Client: The target is the bacterial sulfur carrier protein ThiS. Residues are numbered sequentially along each chain, with H: for the heavy chain and L: for the light.
Target sequence: MRISVNGETHDVKEQTTIAQLLSELGKNPKFLAVERNRELIPRAKHSDCALEEGDELEIVTLVGGG
Starting antibody Fv: VH: QVQLQESGPGLVKPSETLSLTCTVSGGSIDVEELYWGWIRQPPGKGLEWIGSIFHREITEYNPSLKSRVTISVDTSKNQFSLKMNSMTAADTAVYYCARAYIQEDPDTGIIYAGWMDYWGQGTLVTVSS VL: QSALTQPPSVSGAPGQRVAISCTGSSANSGGSFVVHWYQQLPRTAPKLLIYGNNKRPSGVPDRFSGSQSGTSASLVITGLQPEDEADYFCQSYDKSLRAVVFGTGTKVTVL

Predicted complex (target, then binder):
Amino acid sequence: MRISVNGETHDVKEQTTIAQLLSELGKNPKFLAVERNRELIPRAKHSDCALEEGDELEIVTLVGGG
Amino acid sequence: QVQLQESGPGLVKPSETLSLTCTVSGGSIDVEELYWGWIRQPPGKGLEWIGSIFHREITEYNPSLKSRVTISVDTSKNQFSLKMNSMTAADTAVYYCARAYIQEDPDTGIIYAGWMDYWGQGTLVTVSS
Amino acid sequence: QSALTQPPSVSGAPGQRVAISCTGSSANSGGSFVVHWYQQLPRTAPKLLIYGNNKRPSGVPDRFSGSQSGTSASLVITGLQPEDEADYFCQSYDKSLRAVVFGTGTKVTVL
Repeated sequence: MRISVNGETHDVKEQTTIAQLLSELGKNPKFLAVERNRELIPRAKHSDCALEEGDELEIVTLVGGG
Repeated sequence: QVQLQESGPGLVKPSETLSLTCTVSGGSIDVEELYWGWIRQPPGKGLEWIGSIFHREITEYNPSLKSRVTISVDTSKNQFSLKMNSMTAADTAVYYCARAYIQEDPDTGIIYAGWMDYWGQGTLVTVSS
Repeated sequence: QSALTQPPSVSGAPGQRVAISCTGSSANSGGSFVVHWYQQLPRTAPKLLIYGNNKRPSGVPDRFSGSQSGTSASLVITGLQPEDEADYFCQSYDKSLRAVVFGTGTKVTVL
């Protein structure tokens, strides 16, 4: 299924969760926030949030904001 | 959709304590990525940050107000609150609650309140006898 | 508490470009200067316009842009519209005070 991550197309397996996507991208969830379709999905919910076709994800970096 | 709403008295007598509550709907307050903040604006003037609370454990306060400000969280009600002691006429302002993303300073490792993506509509607090 | 300095007002005709500066004091020069911008329409709460110097949240028109250099930041509005008439505030973090700080505010007038 096809999703968008920071404006770029990504193909993921059906039933992929946000936690699984971040692992596939090599991202440490401690240093970022994830918005799905303009809604913050808390880190505690990343393993329970299955992605759907056409989802728009924004991965927001929290480190280096200074 | 996340919404924030301030509640509390609109009139406070001099020397008394202001107590305001912010109710958060459309999202949980118990979120590791977020700070919950209070900002005020005296009539016709600019914005002044009062303080913020991170994950109900860590508070930061405006140094000029720190001695008389307490911010707390009640996760069971999905609310956070402001108490400000010893109110004077100079404290008359519109009081806003806001949601902020955390940010980390790469030089010091300090976590602080960053940009504020949702604000309450504000509540006017007048300090008068 | 140090405030970020902004011009009190700027003005432009519809379709023109205006720029709003946000300048930190020398006390802010000891680290990275990251600025966020807010629009405040009359009698309303501030609304996030730009974060992290130059990022637009979803729903903010691309005629709003931000930049930063040194201890100074700028918000630029191109194609000025009547609905852009508002107060604009910058925000940063003062490392020496350990405090969130806002700019003094700029009133944009559309002629």
No binding has been measured for anything discussed here; structures and effects alike are computed predictions. The first variant carries two substitutions in CDR-H1: V to Y at position H:31 and E to W at position H:32. What do the old residues do, and what happens?

Consultant: H:V31 rests against target P42, and H:E32 forms a salt bridge with target R43. The variant is a far poorer predicted binder, so the parent sequence stays. The model finds no reliable placement for either new side chain. Tryptophan has no charge to offer R43, which may be part of the problem, but the two changes can't be separated.

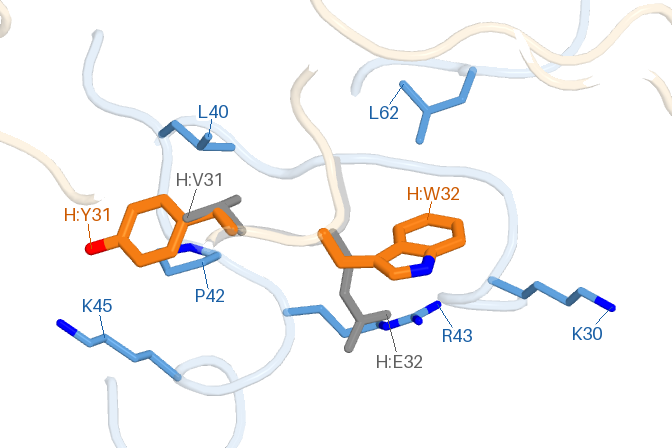
H:V31Y and H:E32W with target residues L40, P42 and R43; old side chains are gray, new ones orange and the target's residues blue. In every panel, a dashed line is a polar contact in that particular model; the text follows the consensus of the predictions, so the two can differ.

Client: Next, a single substitution in the same loop: E to D at position H:33.

Consultant: H:E33 lies against target P42 and R43, and its side chain hydrogen-bonds to the backbone of R43. With aspartate there, predicted binding weakens by a large margin, and the parent sequence is kept. No dependable pose emerges. Aspartate keeps the charge but is one carbon shorter, so it probably can't maintain the same reach.

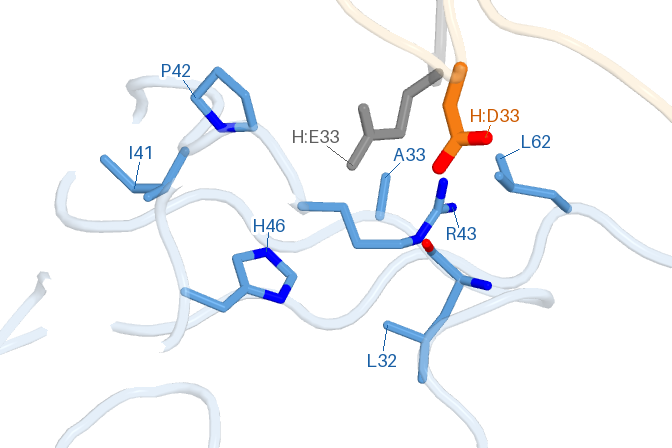
H:E33D laid onto the earlier design's pose, with target residues P42, R43 and L62.

Client: What about E to L at position H:32 together with S to Q at position L:58, in CDR-L2?

Consultant: H:E32 is the salt-bridge partner of target R43, while L:S58 touches target R38 and hydrogen-bonds to it. This variant scores below the parent sequence, which remains in place. Neither new residue is placed with confidence. Leucine can't replace the lost charge opposite R43, a plausible cause, though the glutamine may contribute too.

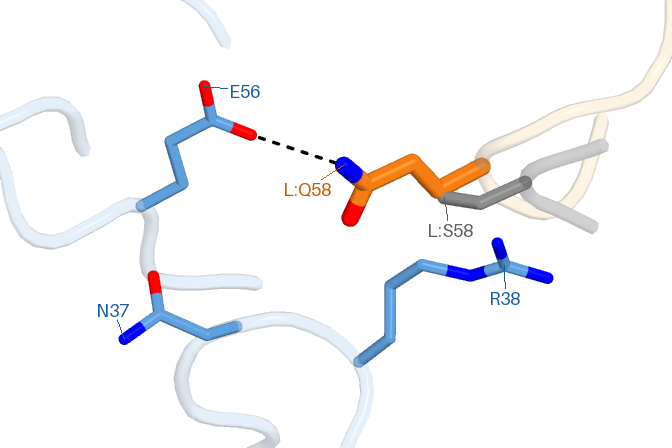
L:S58Q with target residues N37, R38 and E56.

Client: Then L to Q at position H:34, combined with P to R at position H:106 in CDR-H3.

Consultant: H:L34 makes a greasy contact with target L40, and H:P106 sits against target G64. The pair is expected to reduce affinity severely, so neither substitution is adopted. The new contacts can't be read reliably. Putting a polar glutamine against L40 is a likely cost, but this variant doesn't show which change does the damage.

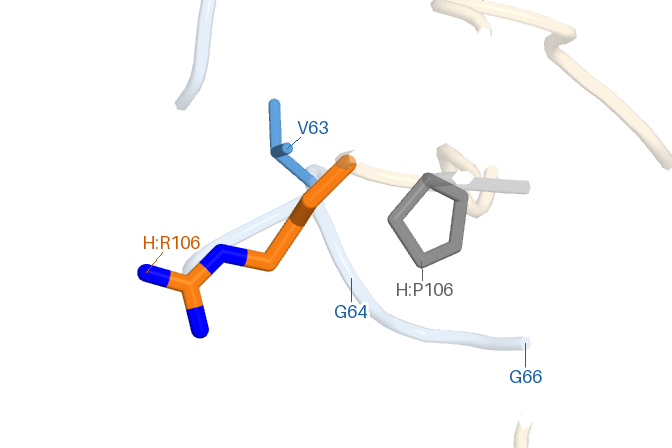
H:P106R laid onto the earlier design's pose, with target residues V63, G64 and G66.

Client: Now E to D at position H:33 again, this time with W to S at position H:115.

Consultant: The glutamate has the R43 and P42 contacts already described; H:W115 covers target V60. The modelled interaction gets much weaker, and the parent sequence is unchanged. Again there is no trustworthy pose. Serine is too small to cover V60 as tryptophan does, but E33D alone is already very costly, so the share due to position 115 is unknown.

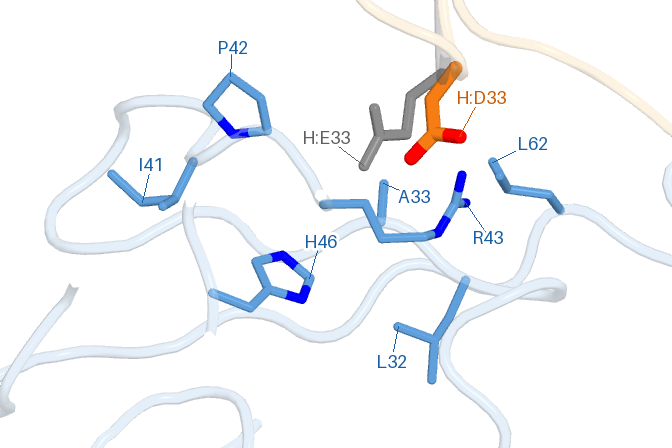
H:E33D laid onto the earlier design's pose, with target residues P42, R43 and L62.

Client: Y to L at position H:101, on its own?

Consultant: That tyrosine touches target A33, L40 and L62, and also hydrogen-bonds to target E35. Leucine makes a far poorer predicted binder, and the tyrosine stays. The variant's pose is uncertain, but leucine could supply only the greasy part of the old role. It has neither the aromatic ring nor the hydroxyl available to E35.

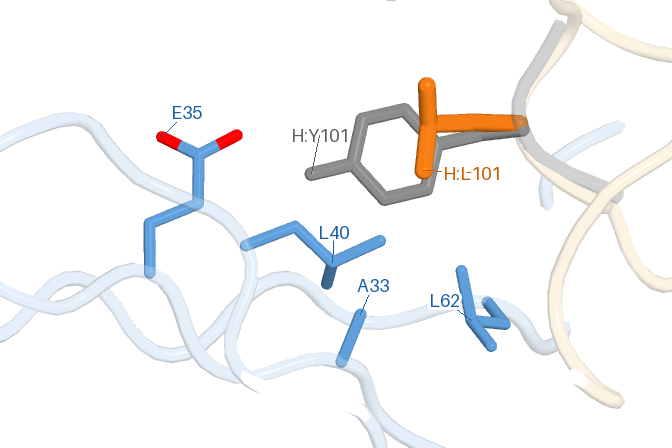
H:Y101L laid onto the earlier design's pose, with target residues A33, E35, L40 and L62.

Client: Next come two changes in CDR-H3: Q to F at position H:103 and P to R at position H:106.

Consultant: H:Q103 hydrogen-bonds through its side chain to the backbone of target G65; H:P106 lies against G64. This variant scores above the parent sequence and replaces it, so F103 and R106 carry forward. The phenylalanine now covers L62, V63 and G64, while R106 keeps its contact with G64 and adds a backbone-to-backbone hydrogen bond there. Nearby, L:S32 takes over from L:V34 in touching G65. Extra nonpolar contact from F103 is a reasonable explanation, although the two changes arrive together.

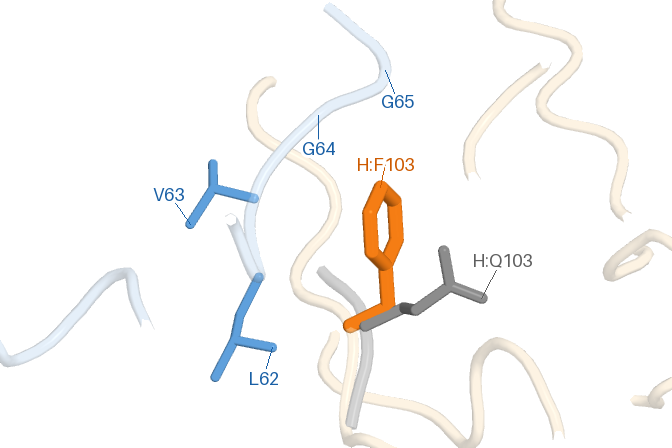
H:Q103F with target residues L62, V63, G64 and G65.

Client: On that parent, S to L at position L:32, in CDR-L1.

Consultant: The serine touches target G65 and hydrogen-bonds to its backbone. Changing it is predicted to strengthen binding, and L32 joins the parent sequence. The leucine gives up the hydrogen bond but spreads over both G64 and G65. Here, the larger nonpolar contact seems to be worth more than the serine's polar one.

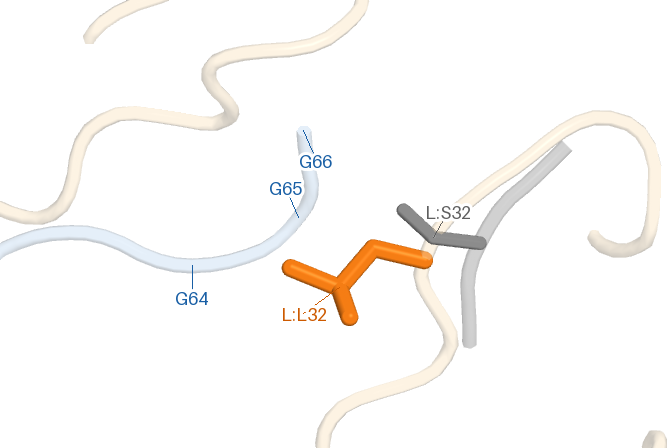
L:S32L with target residues G64, G65 and G66.

Client: D to Y at position H:105, plus Y to W at position L:51?

Consultant: Both old residues are marginal: H:D105 only grazes target G64, and L:Y51 only grazes V60. Even so, the variant is expected to lose a great deal of affinity, and the parent sequence stands. Neither aromatic replacement is confidently placed. So little contact is at stake that the old interactions don't explain the size of the drop; added bulk may disturb the fit, but that is a guess.

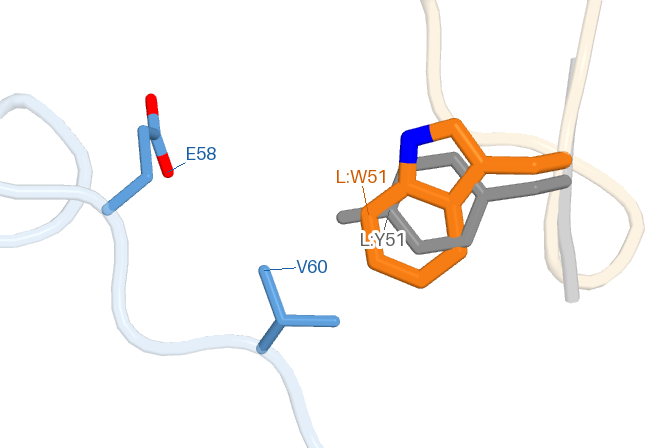
L:Y51W with target residues E58 and V60.

Client: R to Q at position H:106, alone.

Consultant: H:R106 touches target V63 and has its backbone hydrogen bond with G64. The substitution leaves the prediction essentially level, so arginine stays for now. Glutamine keeps both interactions and adds contact with G64. Evidently the positive charge contributes little here, which fits a stretch of the target with no charged side chain among these contacts.

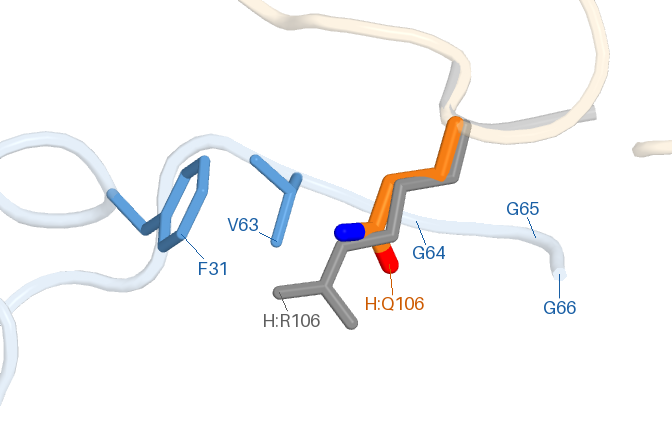
H:R106Q with target residues V63, G64, G65 and G66.

Client: The same R to Q at position H:106, now with I to T at position H:102.

Consultant: H:I102 rests on target L62, and R106 is as before. The double variant is a better predicted binder and becomes the parent sequence, carrying T102 and Q106. Threonine only skims L62, but H:W115 now reaches that leucine as well. Since glutamine alone makes no real difference, the gain points to T102, or to the two working together. Smaller T102 may leave room for the tryptophan.

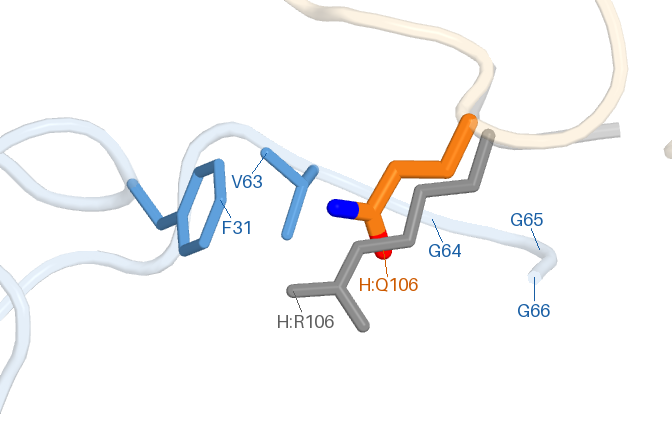
H:R106Q with target residues V63, G64, G65 and G66.

Client: From there, two serines: Q to S at position H:106 and D to S at position H:107.

Consultant: H:Q106 covers V63 and G64, besides its backbone hydrogen bond. H:D107 touches G65 and hydrogen-bonds through its side chain to the backbone of G66. The variant is predicted to bind less well, and the parent sequence is retained. S106 gains side-chain hydrogen bonds to the backbone of G64, G65 and G66, and H:E104 picks up V63, but S107 has no lasting contact. Losing the aspartate's hold on the glycine tail probably outweighs those gains, though the changes aren't separated.

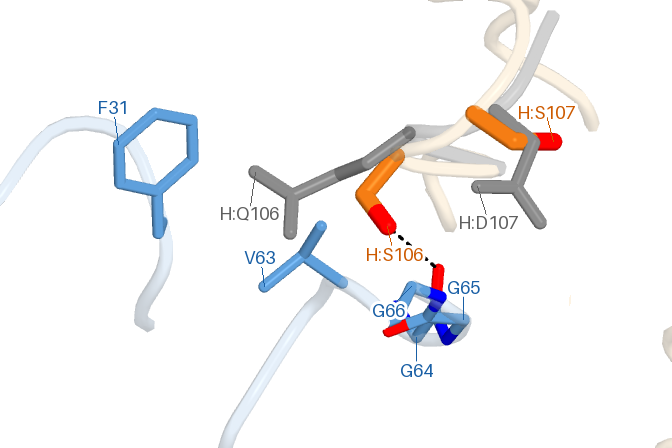
H:Q106S and H:D107S with target residues V63, G64, G65 and G66.

Client: How about E to Y at position H:104 with Q to I at position H:106?

Consultant: H:E104 pairs backbone to backbone with target L62 and G64; Q106 has the contacts just described. This one scores below the parent sequence, which is kept. Y104 preserves the backbone bonds and adds F31 and V63. I106 keeps its backbone bond but touches G65 instead of V63 and G64, and H:E33 loses its contact with L62. Those shifts are mixed and don't clearly explain the result.

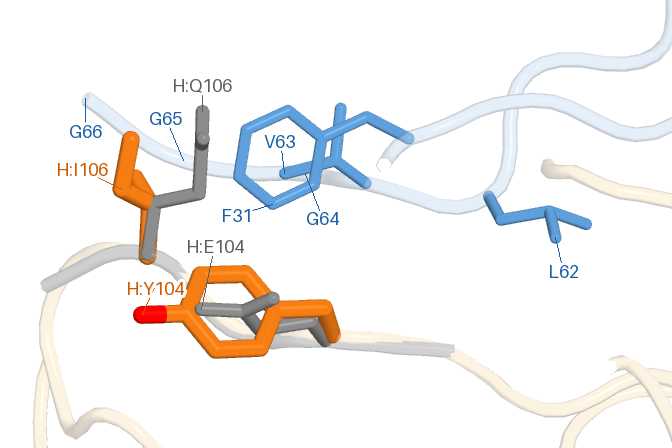
H:Q106I and H:E104Y with target residues F31, V63, G64 and G65.

Client: V to I at position H:31 and Y to K at position H:101?

Consultant: The valine sits on P42; the tyrosine serves A33, L40, L62 and E35. Predicted binding collapses, and both old residues remain. The pose is unreliable. Lysine could in principle attract E35, but it lacks the aromatic ring and sets a charge among nonpolar neighbours. Since Y101L also fails badly, position 101 is the likelier culprit, while isoleucine's effect stays unresolved.

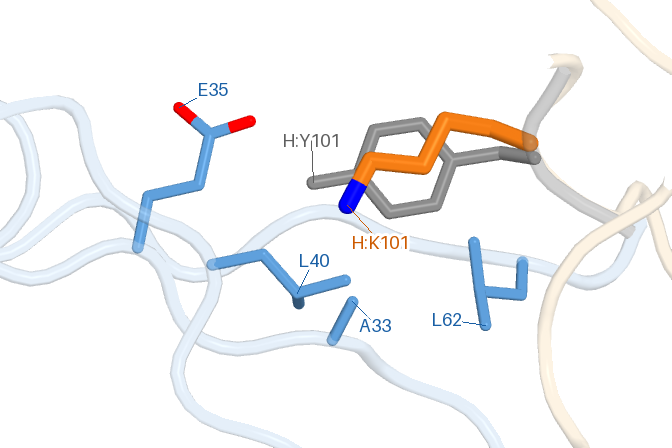
H:Y101K laid onto the earlier design's pose, with target residues A33, E35, L40 and L62.

Client: F to Y at position H:103, which adds just a hydroxyl.

Consultant: The phenylalanine covers L62, V63 and G64. With tyrosine, the modelled interaction becomes far weaker, so F103 stays. Yet the tyrosine keeps all three contacts and adds a side-chain hydrogen bond to the backbone of G64. H:E104 also gains V63, while H:D107 loses its contact with G65. That single loss hardly accounts for so large a fall; the contacts leave it unexplained.

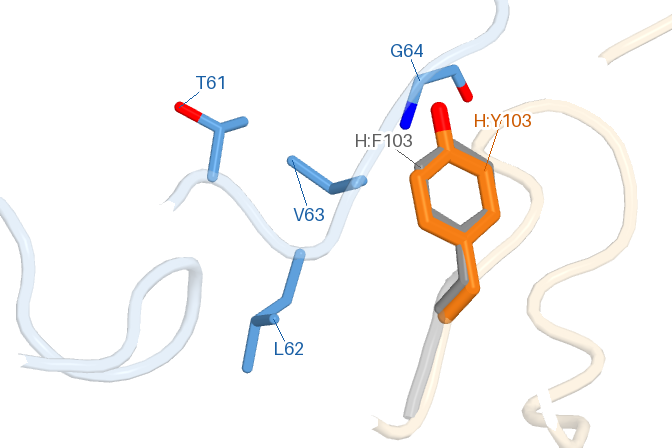
H:F103Y with target residues T61, L62, V63 and G64.

Client: V to Y at position H:31 with E to V at position H:33.

Consultant: H:V31 still touches P42. H:E33 now reaches L62 as well as P42 and R43, and keeps its hydrogen bond to the R43 backbone. The variant is a much poorer predicted binder, and the parent sequence holds. Y31 touches L40 and P42, H:Y101 gains V60, and L:Y51 gains a hydrogen bond to E58. V33, however, keeps only L62. Valine can't make the glutamate's side-chain hydrogen bond, which likely matters more than the gains.

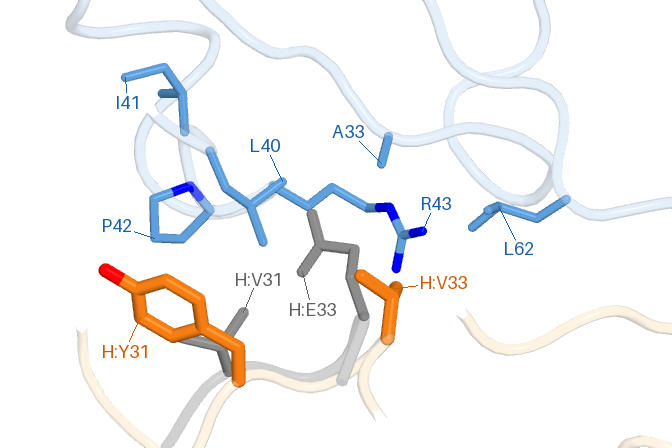
H:E33V and H:V31Y with target residues L40, P42, R43 and L62.

Client: T to A at position H:102 and Q to D at position H:106?

Consultant: T102 only skims L62, and Q106 covers V63 and G64 alongside its backbone bond. The pair is expected to reduce affinity sharply and isn't adopted. A102 behaves much like the threonine. D106 keeps G64 but drops V63, H:D107 loses both G65 and its bond to G66, and L:L32 loses G65. A second negative charge beside D107 may unsettle this stretch, though the alanine isn't ruled out.

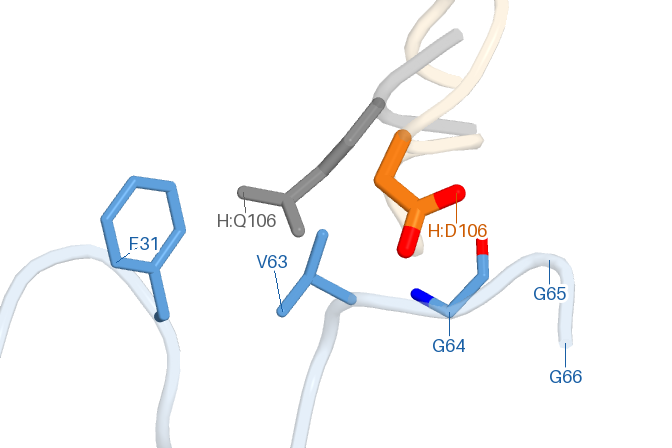
H:Q106D with target residues V63, G64, G65 and G66.

Client: And W at position H:33, replacing E?

Consultant: The glutamate's contacts are P42, R43 and L62, plus the hydrogen bond to the R43 backbone. Tryptophan is predicted to weaken binding drastically, and the parent sequence is unchanged. Its placement is uncertain, but it is bulky and uncharged, a poor substitute for a side chain that is both compact and acidic.

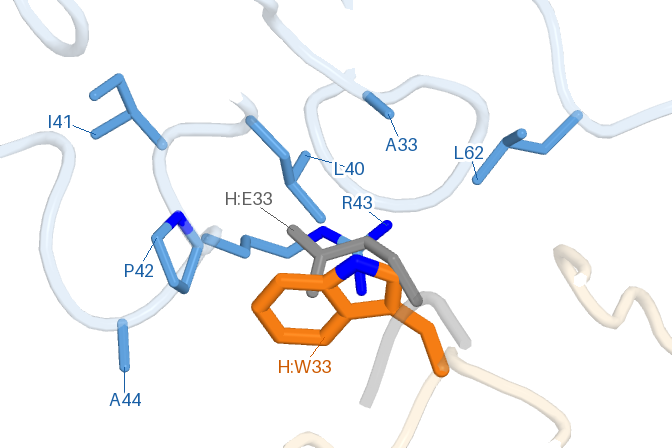
H:E33W laid onto the earlier design's pose, with target residues P42, R43, A44 and L62.

Client: Which sequence is the overall best, then?

Consultant: The last parent sequence, with T102, F103 and Q106 in the heavy chain and L32 in the light. It is predicted to bind far better than the start.
Best design: VH: QVQLQESGPGLVKPSETLSLTCTVSGGSIDVEELYWGWIRQPPGKGLEWIGSIFHREITEYNPSLKSRVTISVDTSKNQFSLKMNSMTAADTAVYYCARAYTFEDQDTGIIYAGWMDYWGQGTLVTVSS VL: QSALTQPPSVSGAPGQRVAISCTGSSANSGGLFVVHWYQQLPRTAPKLLIYGNNKRPSGVPDRFSGSQSGTSASLVITGLQPEDEADYFCQSYDKSLRAVVFGTGTKVTVL

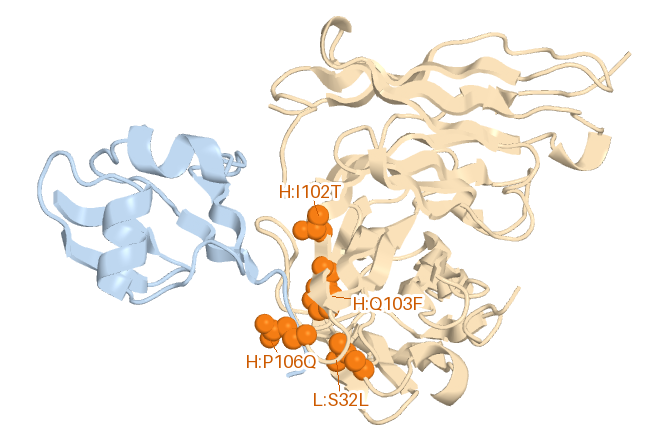
The whole final complex, with the target pale blue, the binder pale orange and the side chains that differ from the start as orange spheres.

Client: What does this target want from a binder?

Consultant: The predictions favor glutamate at H:33 most clearly: aspartate and tryptophan each fail alone, and valine fails in a pair. Keep tyrosine at H:101, where it serves both a greasy pocket and E35; leucine fails alone and lysine in a pair. An acid at H:32 suits R43, though its replacements were only tried in pairs.

Along L62 to G66, the predictions favor nonpolar cover: phenylalanine at H:103, without tyrosine's hydroxyl, and leucine at L:32. At H:106, glutamine and arginine are nearly interchangeable, while serine, isoleucine and aspartate appear only in losing pairs. Threonine at H:102 looks helpful beside Q106. Keeping aspartate at H:107 is sensible, since its contacts with G65 and G66 disappear in two losing variants.

Avoid shortening or neutralising H:33, or removing the ring at H:101. Treat H:31, H:34, H:115 and L:58 as unresolved, because each was changed only alongside something else.